# Fitting a two-helix minibinder to elongation factor 1-beta

The starting design is a 64-residue minibinder that lays two helices across strands and loops of its target, elongation factor 1-beta.

Target sequence: MIVSKLLAVIKILPEDDSVSLDKLKDDLKAALPKGEKDLYVHKFQEEEIAFGLKALKVFVIMPGDYSGGTQPVEDAFAAVKGVGQVDVEIVQTLPG

Starting binder sequence: NNLSLRERIYRAIQELLGILERHFLGPARRAAYYLGPRERRRRERLARERLYRIARRVIERRFQ

Structure prediction before any mutation:
């Protein structure tokens, strides 16, 4: 029996434009809850906002039956130093 | 242009804040769906306060 996977697109706004996006990416990966092999960051996209401020879109793959849905990931990301705001843009079921 | 420096900074902060609100106010609004209008307003106010602080820091650094 194959459990469907989810793709969660989570937007991260840094506290300001001085936050290193490269370091933030590393810290977000490190903050992801451990113990689930099918929970991982698939990719990042940088997004221009305005006035030199950028945000990150974080594409997270997770099991469809992951306990708590996206909330544990949101909480983990919100606790990362340099993160100012977390917003889940979309959650999609992936085929297979 | 006759706008003072303070007025230009204020307008830039408001412009950035408006953009941030469009992009990042969703979680507070979704929470209100489950918790009622009083808690929704509280969460939105807190989120707006965070976004305002971010916008102010970004803009003020550009003029420092």
């Amino acid at each position: 029996m194959i459990v469907s996977k989810l793709l969660a697109v989570i937007k991260i706004l840094p506290e300001d434009d001085s936050v290193s996006l490269d370091k933030l990416k590393d810290d977000l990966k490190a903050a992801l809850p451990k113990g689930e092999k099918d929970l991982y960051v698939h990719k990042f996209q940088e997004e221009e906002i305005a006035f030199g401020l950028k945000a990150l879109k974080v594409f997270v793959i997770m099991p469809g039956d992951y306990s708590g849905g996206t909330q544990p990931v949101e909480d983990a990301f919100a606790a990362v130093k340099g993160v100012g705001q977390v917003d889940v843009e979309i959650v999609q079921t992936l085929p297979g | 242009n006759n706008l003072s420096l303070r007025e230009r900074i204020y307008r830039a902060i408001q412009e950035l804040l408006g953009i941030l609100e469009r992009h990042f106010l969703g979680p507070a609004r979704r929470a209100a769906y489950y918790l009622g209008p009083r808690e929704r307003r509280r969460r939105e106010r807190l989120a707006r306060e965070r976004l305002y602080r971010i916008a102010r820091r970004v803009i003020e650094r550009r003029f420092q």

The binder's Ala12, Glu15, Leu16, Ile59 and Arg62 surround target Phe51, while its Leu20, Phe24 and Ile54 cover target Leu13. Binder Arg57 and Arg61 pair with an acidic target loop. All structures and binding effects here are computed, not measured in a laboratory. Each mutant is made from the parent, the best binder so far.

## The target's loops and strands

Q: What does L25I/G26L/R62K do? Binder Leu25 has no steady contact, Gly26 grazes target Asp87, and Arg62 rests against target Phe51 and hydrogen-bonds to its backbone.

A: Predicted affinity is about the same, and the parent stays. Lys62 keeps both interactions, suggesting that another long, positive side chain can serve here. Ile25 and Leu26 make no lasting contact.

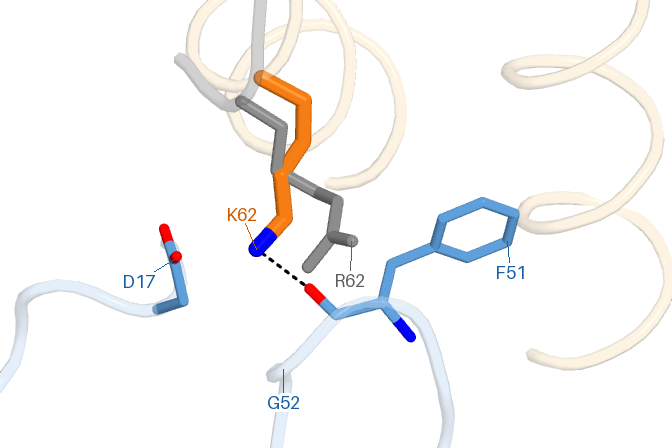
R62K, with the old side chain in gray, the new one in orange, and target Asp17, Phe51 and Gly52 in blue. Each close-up shows one of several predicted models, with close polar atoms joined by dashes; the text counts only contacts that most of the models share.

Q: How does H23Q/F24V fare? Binder His23 makes a backbone hydrogen bond to target Lys11. Phe24 makes one to target Gln85 and lies against target Lys11, Ile12, Leu13, Ala55 and Gln85.

A: It scores above the parent and replaces it. Gln23 keeps the backbone bond, and Val24 touches only Leu13. Binder Ala28 and Ala31 now meet target Asp87 and Glu89, and binder Arg43 hydrogen-bonds to target Gln71. Removing the bulky ring may let the helix settle along the strands, though neither mutation is tested alone.

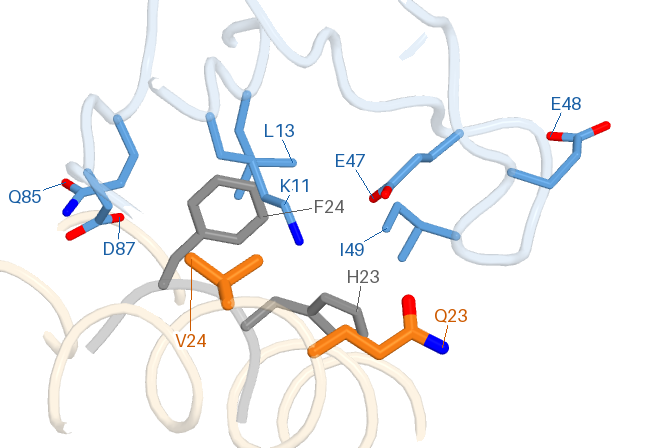
H23Q/F24V among target Lys11, Leu13, Ile49, Gln85 and Asp87.

Q: What follows from R57I/R62P? Binder Arg57 forms salt bridges with target Glu15 and Asp16, and Arg62 holds target Phe51.

A: Computed binding goes down sharply, and no reliable bound arrangement emerges. Isoleucine cannot pair with acids and proline tends to break helices, so either could be responsible.

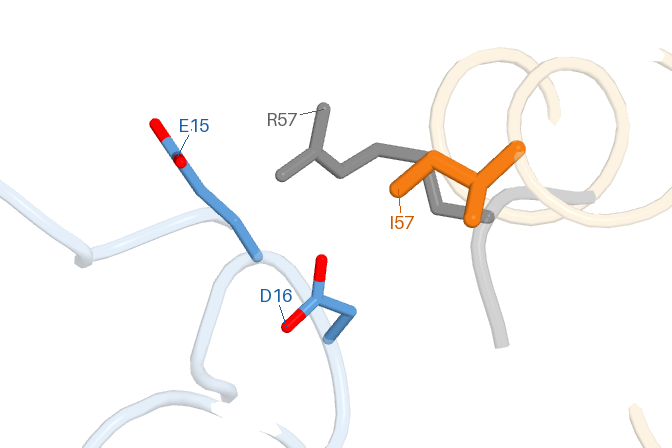
R57I laid onto the parent's pose beside target Glu15 and Asp16.

Q: What about L16Q/A28E/R50L? Binder Leu16 touches target Phe51, Ala28 meets target Asp87, and Arg50 brushes target Gly84 and Gln85.

A: The mutant scores far below the parent and cannot be placed with confidence. Glutamine may be too polar for the ring, and Glu28 may repel Asp87.

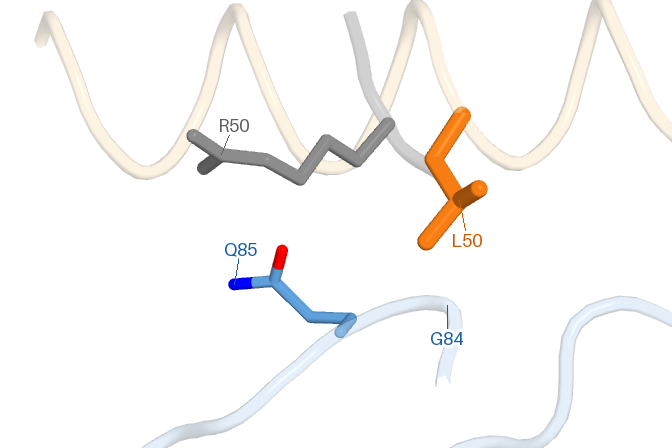
R50L laid onto the parent's pose near target Gly84 and Gln85.

## Around target Phe51

Q: How does L16Q/I19T/R61Q compare? Binder Leu16 lies on target Phe51, and Ile19 skims target Ile49 and Ala50. Arg61 touches target Asp16 and Ser18 and pairs with Asp17.

A: Predicted affinity falls steeply, leaving the binder's position uncertain. L16Q again accompanies a loss, but the missing salt bridge could matter as much as the reduced hydrophobic cover.

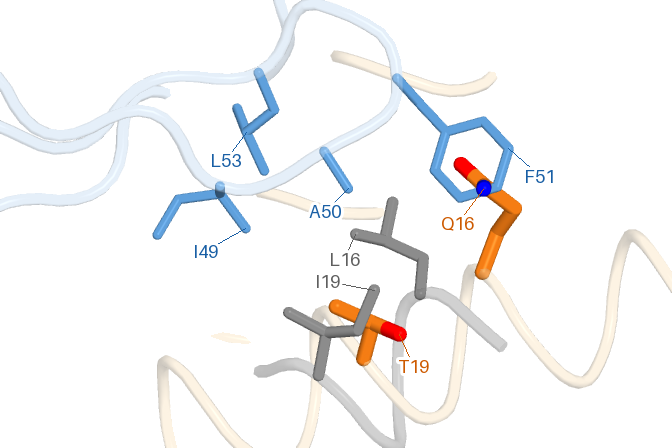
L16Q/I19T laid onto the parent's pose near target Ile49, Ala50, Phe51 and Leu53.

Q: What happens with A12L/R62F? Binder Ala12 and Arg62 both contact target Phe51, the arginine also bonding to its backbone.

A: The pair is predicted to weaken binding greatly, with no dependable model of the complex. Leucine may crowd the ring, and a phenylalanine side chain cannot donate the hydrogen bond.

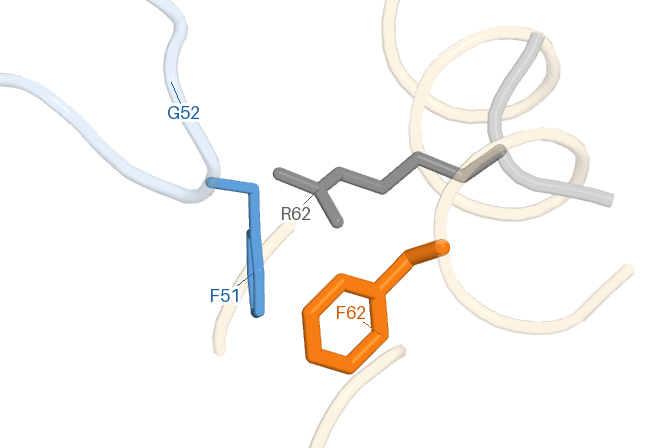
R62F beside target Phe51 and Gly52.

## Across the target's strands

Q: Where does Q23R/L51N/R62K land? Binder Gln23 has its backbone bond to target Lys11, Leu51 leans on target Gln85, and Arg62 holds target Phe51.

A: It scores about level with the parent, which stays. Arg23 keeps the backbone bond and adds a salt bridge to target Glu47 and a hydrogen bond to the backbone of target Glu48. Lys62 preserves the Phe51 contacts. Binder Asn51, Arg50 and the Ala47 backbone hydrogen-bond to Gln85, but binder Ala31 and Arg43 lose target Glu89 and Gln71. Gains and losses may cancel.

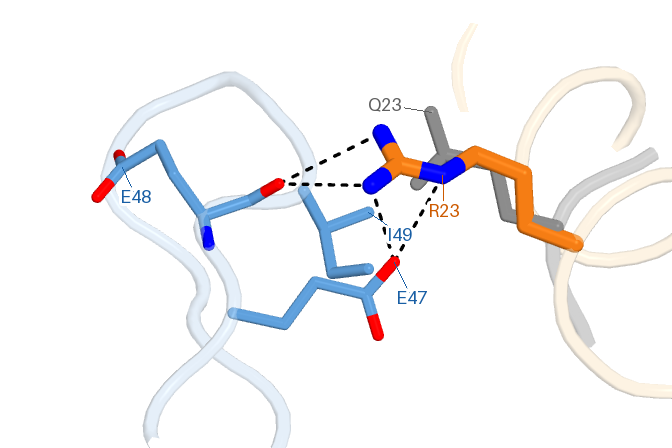
Q23R beside target Glu47, Glu48 and Ile49.

Q: What does A47N/I54Y do? Binder Ala47 just reaches target Gln85, while Ile54 nestles among target Leu13, Glu15, Leu53 and Gly84.

A: Computed binding goes far down, and the binder finds no convincing placement. Tyrosine may be too large for the isoleucine's niche, although Asn47 could contribute.

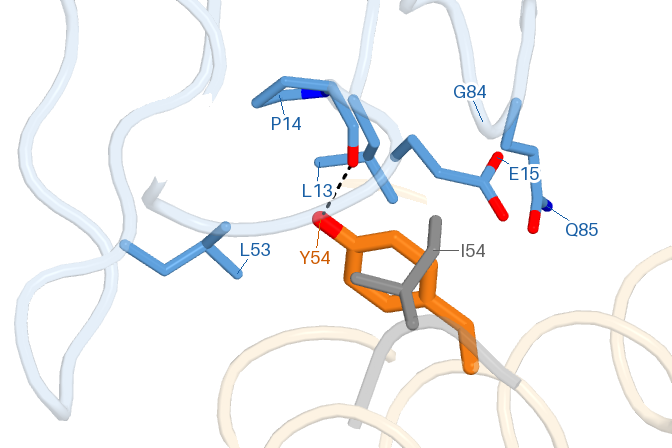
I54Y among target Leu13, Glu15, Leu53 and Gly84.

Q: How does Q23L/A28G/R57F fare? Binder Gln23 bonds to target Lys11, Ala28 touches target Asp87, and Arg57 pairs with target Glu15 and Asp16.

A: It scores far below the parent, with no trustworthy contacts to inspect. Phenylalanine cannot form the salt bridges, and glycine may loosen the first helix.

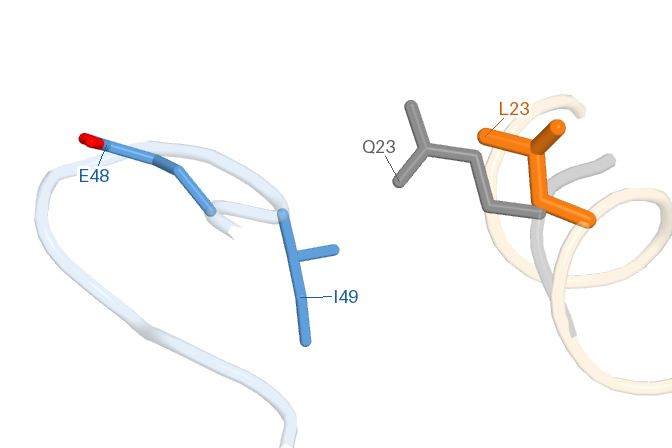
Q23L next to target Glu48 and Ile49.

## The hydrophobic patches

Q: What about A12Q/A47L/I59K? Binder Ala12 and Ile59 flank target Phe51, and Ala47 grazes target Gln85.

A: Predicted affinity falls heavily, and the bound arrangement is unresolved. A plausible cause is placing polar and charged groups where the ring had hydrophobic neighbours.

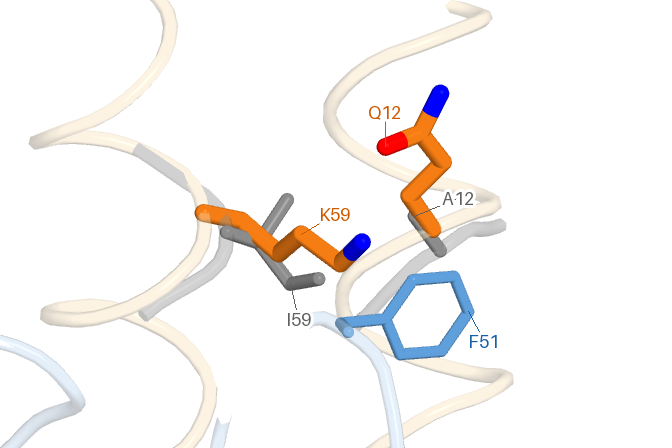
A12Q/I59K around target Phe51.

Q: What follows from A12G/L20A/R62P? Binder Ala12 and Arg62 meet target Phe51, and Leu20 covers target Leu13.

A: These mutations are predicted to weaken binding severely, and no credible complex forms. Smaller side chains probably thin the packing at both patches, while glycine and proline both disfavor helices.

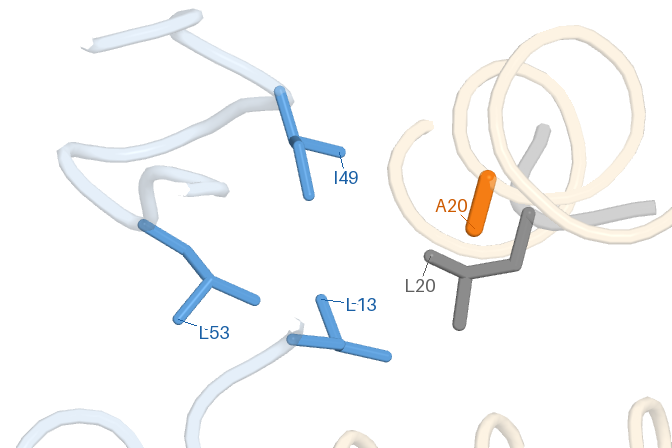
L20A near target Leu13, Ile49 and Leu53.

Q: How does I19L/A28D/L51W compare? Binder Ile19 brushes target Ile49 and Ala50, Ala28 sits on target Asp87, and Leu51 on target Gln85.

A: The mutant scores far below the parent. Leu19 and Trp51 keep the old contacts, but Asp28 leaves Asp87 and only grazes target Ile90. Binder Gln23 gains target Ile49, while binder Val24 and Pro27 lose target Leu13 and Glu89. Repulsion between the aspartates, or tryptophan's bulk, may displace the first helix.

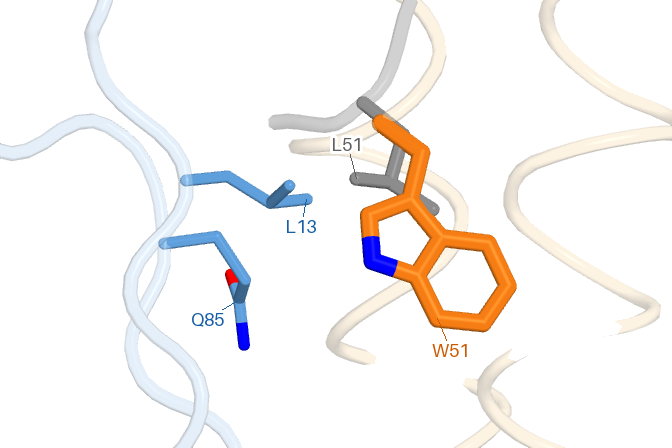
L51W beside target Leu13 and Gln85.

## The rim of the interface

Q: What happens with N1S/Q23R/G26L? Binder Asn1 and Gly26 have no steady contact, and Gln23 makes its backbone bond to target Lys11.

A: Predicted affinity rises, and this mutant becomes the parent. Arg23 retains that bond, lies against target Glu47 and Ile49, forms a salt bridge with Glu47 and hydrogen-bonds to the target's Glu48 backbone. Ser1 and Leu26 stay clear of the target. Arginine's reach and charge are the likeliest explanation, though it is not tested alone and brought no net gain alongside L51N/R62K.

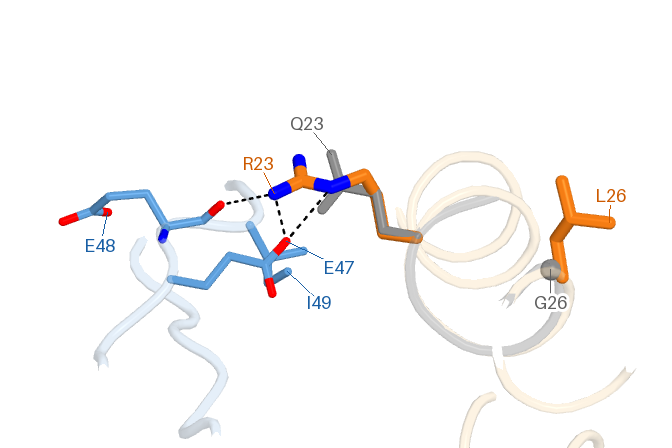
Q23R/G26L with target Glu47, Glu48 and Ile49.

Q: Where does Q14R/I19V/R62K land? Binder Gln14 has no lasting contact, Ile19 skims target Ile49 and Ala50, and Arg62 holds target Phe51.

A: Computed binding is essentially unchanged, so the parent stays. Val19 settles against Ile49, Arg14 finds no partner, and Lys62 again appears to stand in for arginine.

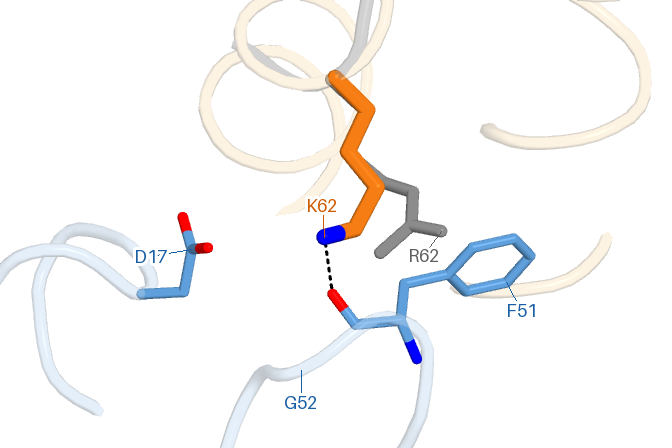
R62K near target Asp17, Phe51 and Gly52.

Q: What does E15I/R62L do? The binder's Glu15 and Arg62 both lie against target Phe51, with Arg62 bonding to its backbone.

A: Predicted affinity falls sharply, and the pose becomes unreliable. Leucine's side chain cannot supply the bond that arginine and lysine make, which may explain the loss, though Ile15 could share the blame.

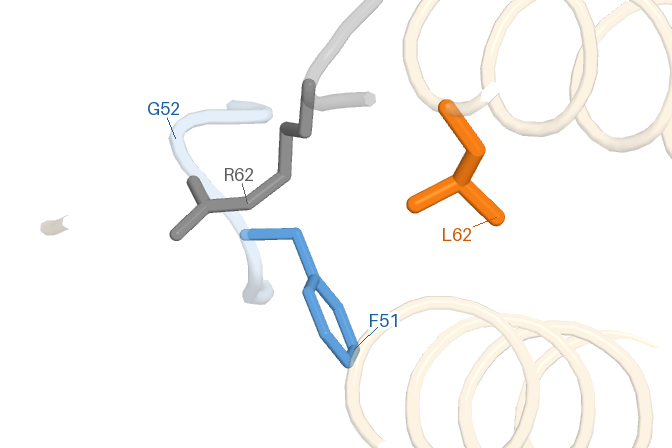
R62L laid onto the parent's pose beside target Phe51 and Gly52.

Q: What about A32R/R40Q? Neither binder Ala32 nor Arg40 steadily touches the target.

A: The mutant scores about the same, and the parent is kept. Arg32 brushes target Asp87, Gln40 makes no steady contact, and binder Arg43 loses a salt bridge with target Glu74. These outlying contacts may count for little.

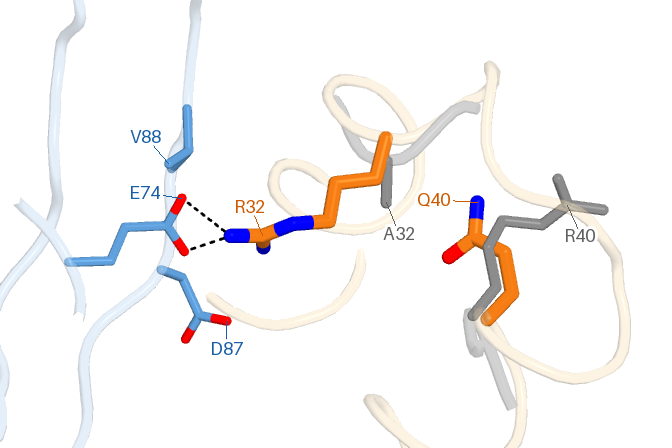
A32R/R40Q with target Glu74, Asp87 and Val88.

## The whole interface

The best design carries N1S/H23R/F24V/G26L. It scores far above the starting design, and its interface is predicted with confidence.

Final binder sequence: SNLSLRERIYRAIQELLGILERRVLLPARRAAYYLGPRERRRRERLARERLYRIARRVIERRFQ

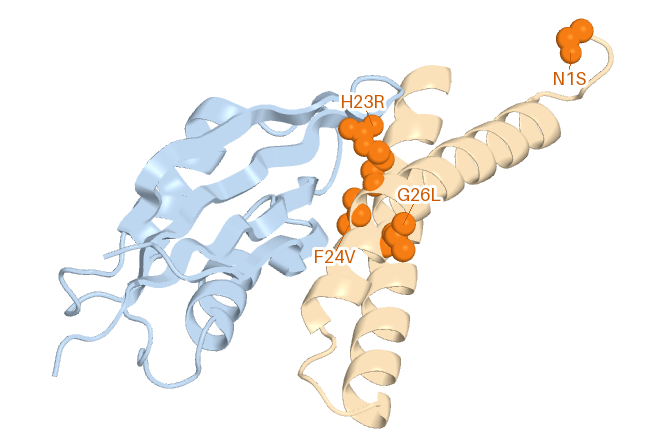
The final complex, with the target in pale blue, the binder in pale orange, and side chains that differ from the start as orange spheres.

The predictions favor a binder that covers two hydrophobic patches. Target Phe51 is enclosed by the binder's small Ala12, aliphatic Leu16 and Ile59, and Glu15, with arginine or lysine at 62 bonding to the target backbone. Target Leu13 takes binder Leu20, Ile54 and a compact Val24. Around these patches, the predictions favor binder arginines facing target acids: Arg23 at Glu47, Arg57 at Glu15 and Asp16, and Arg61 at Asp17. Alanine suits binder position 28, beside target Asp87.

Because every mutant combines mutations, the cautions are inferences. The predictions argue against added bulk or polarity around target Phe51, acids at binder position 28, large rings at 51 or 54, a shortened side chain at 20, and loss of positive charge at 57, 61 or 62.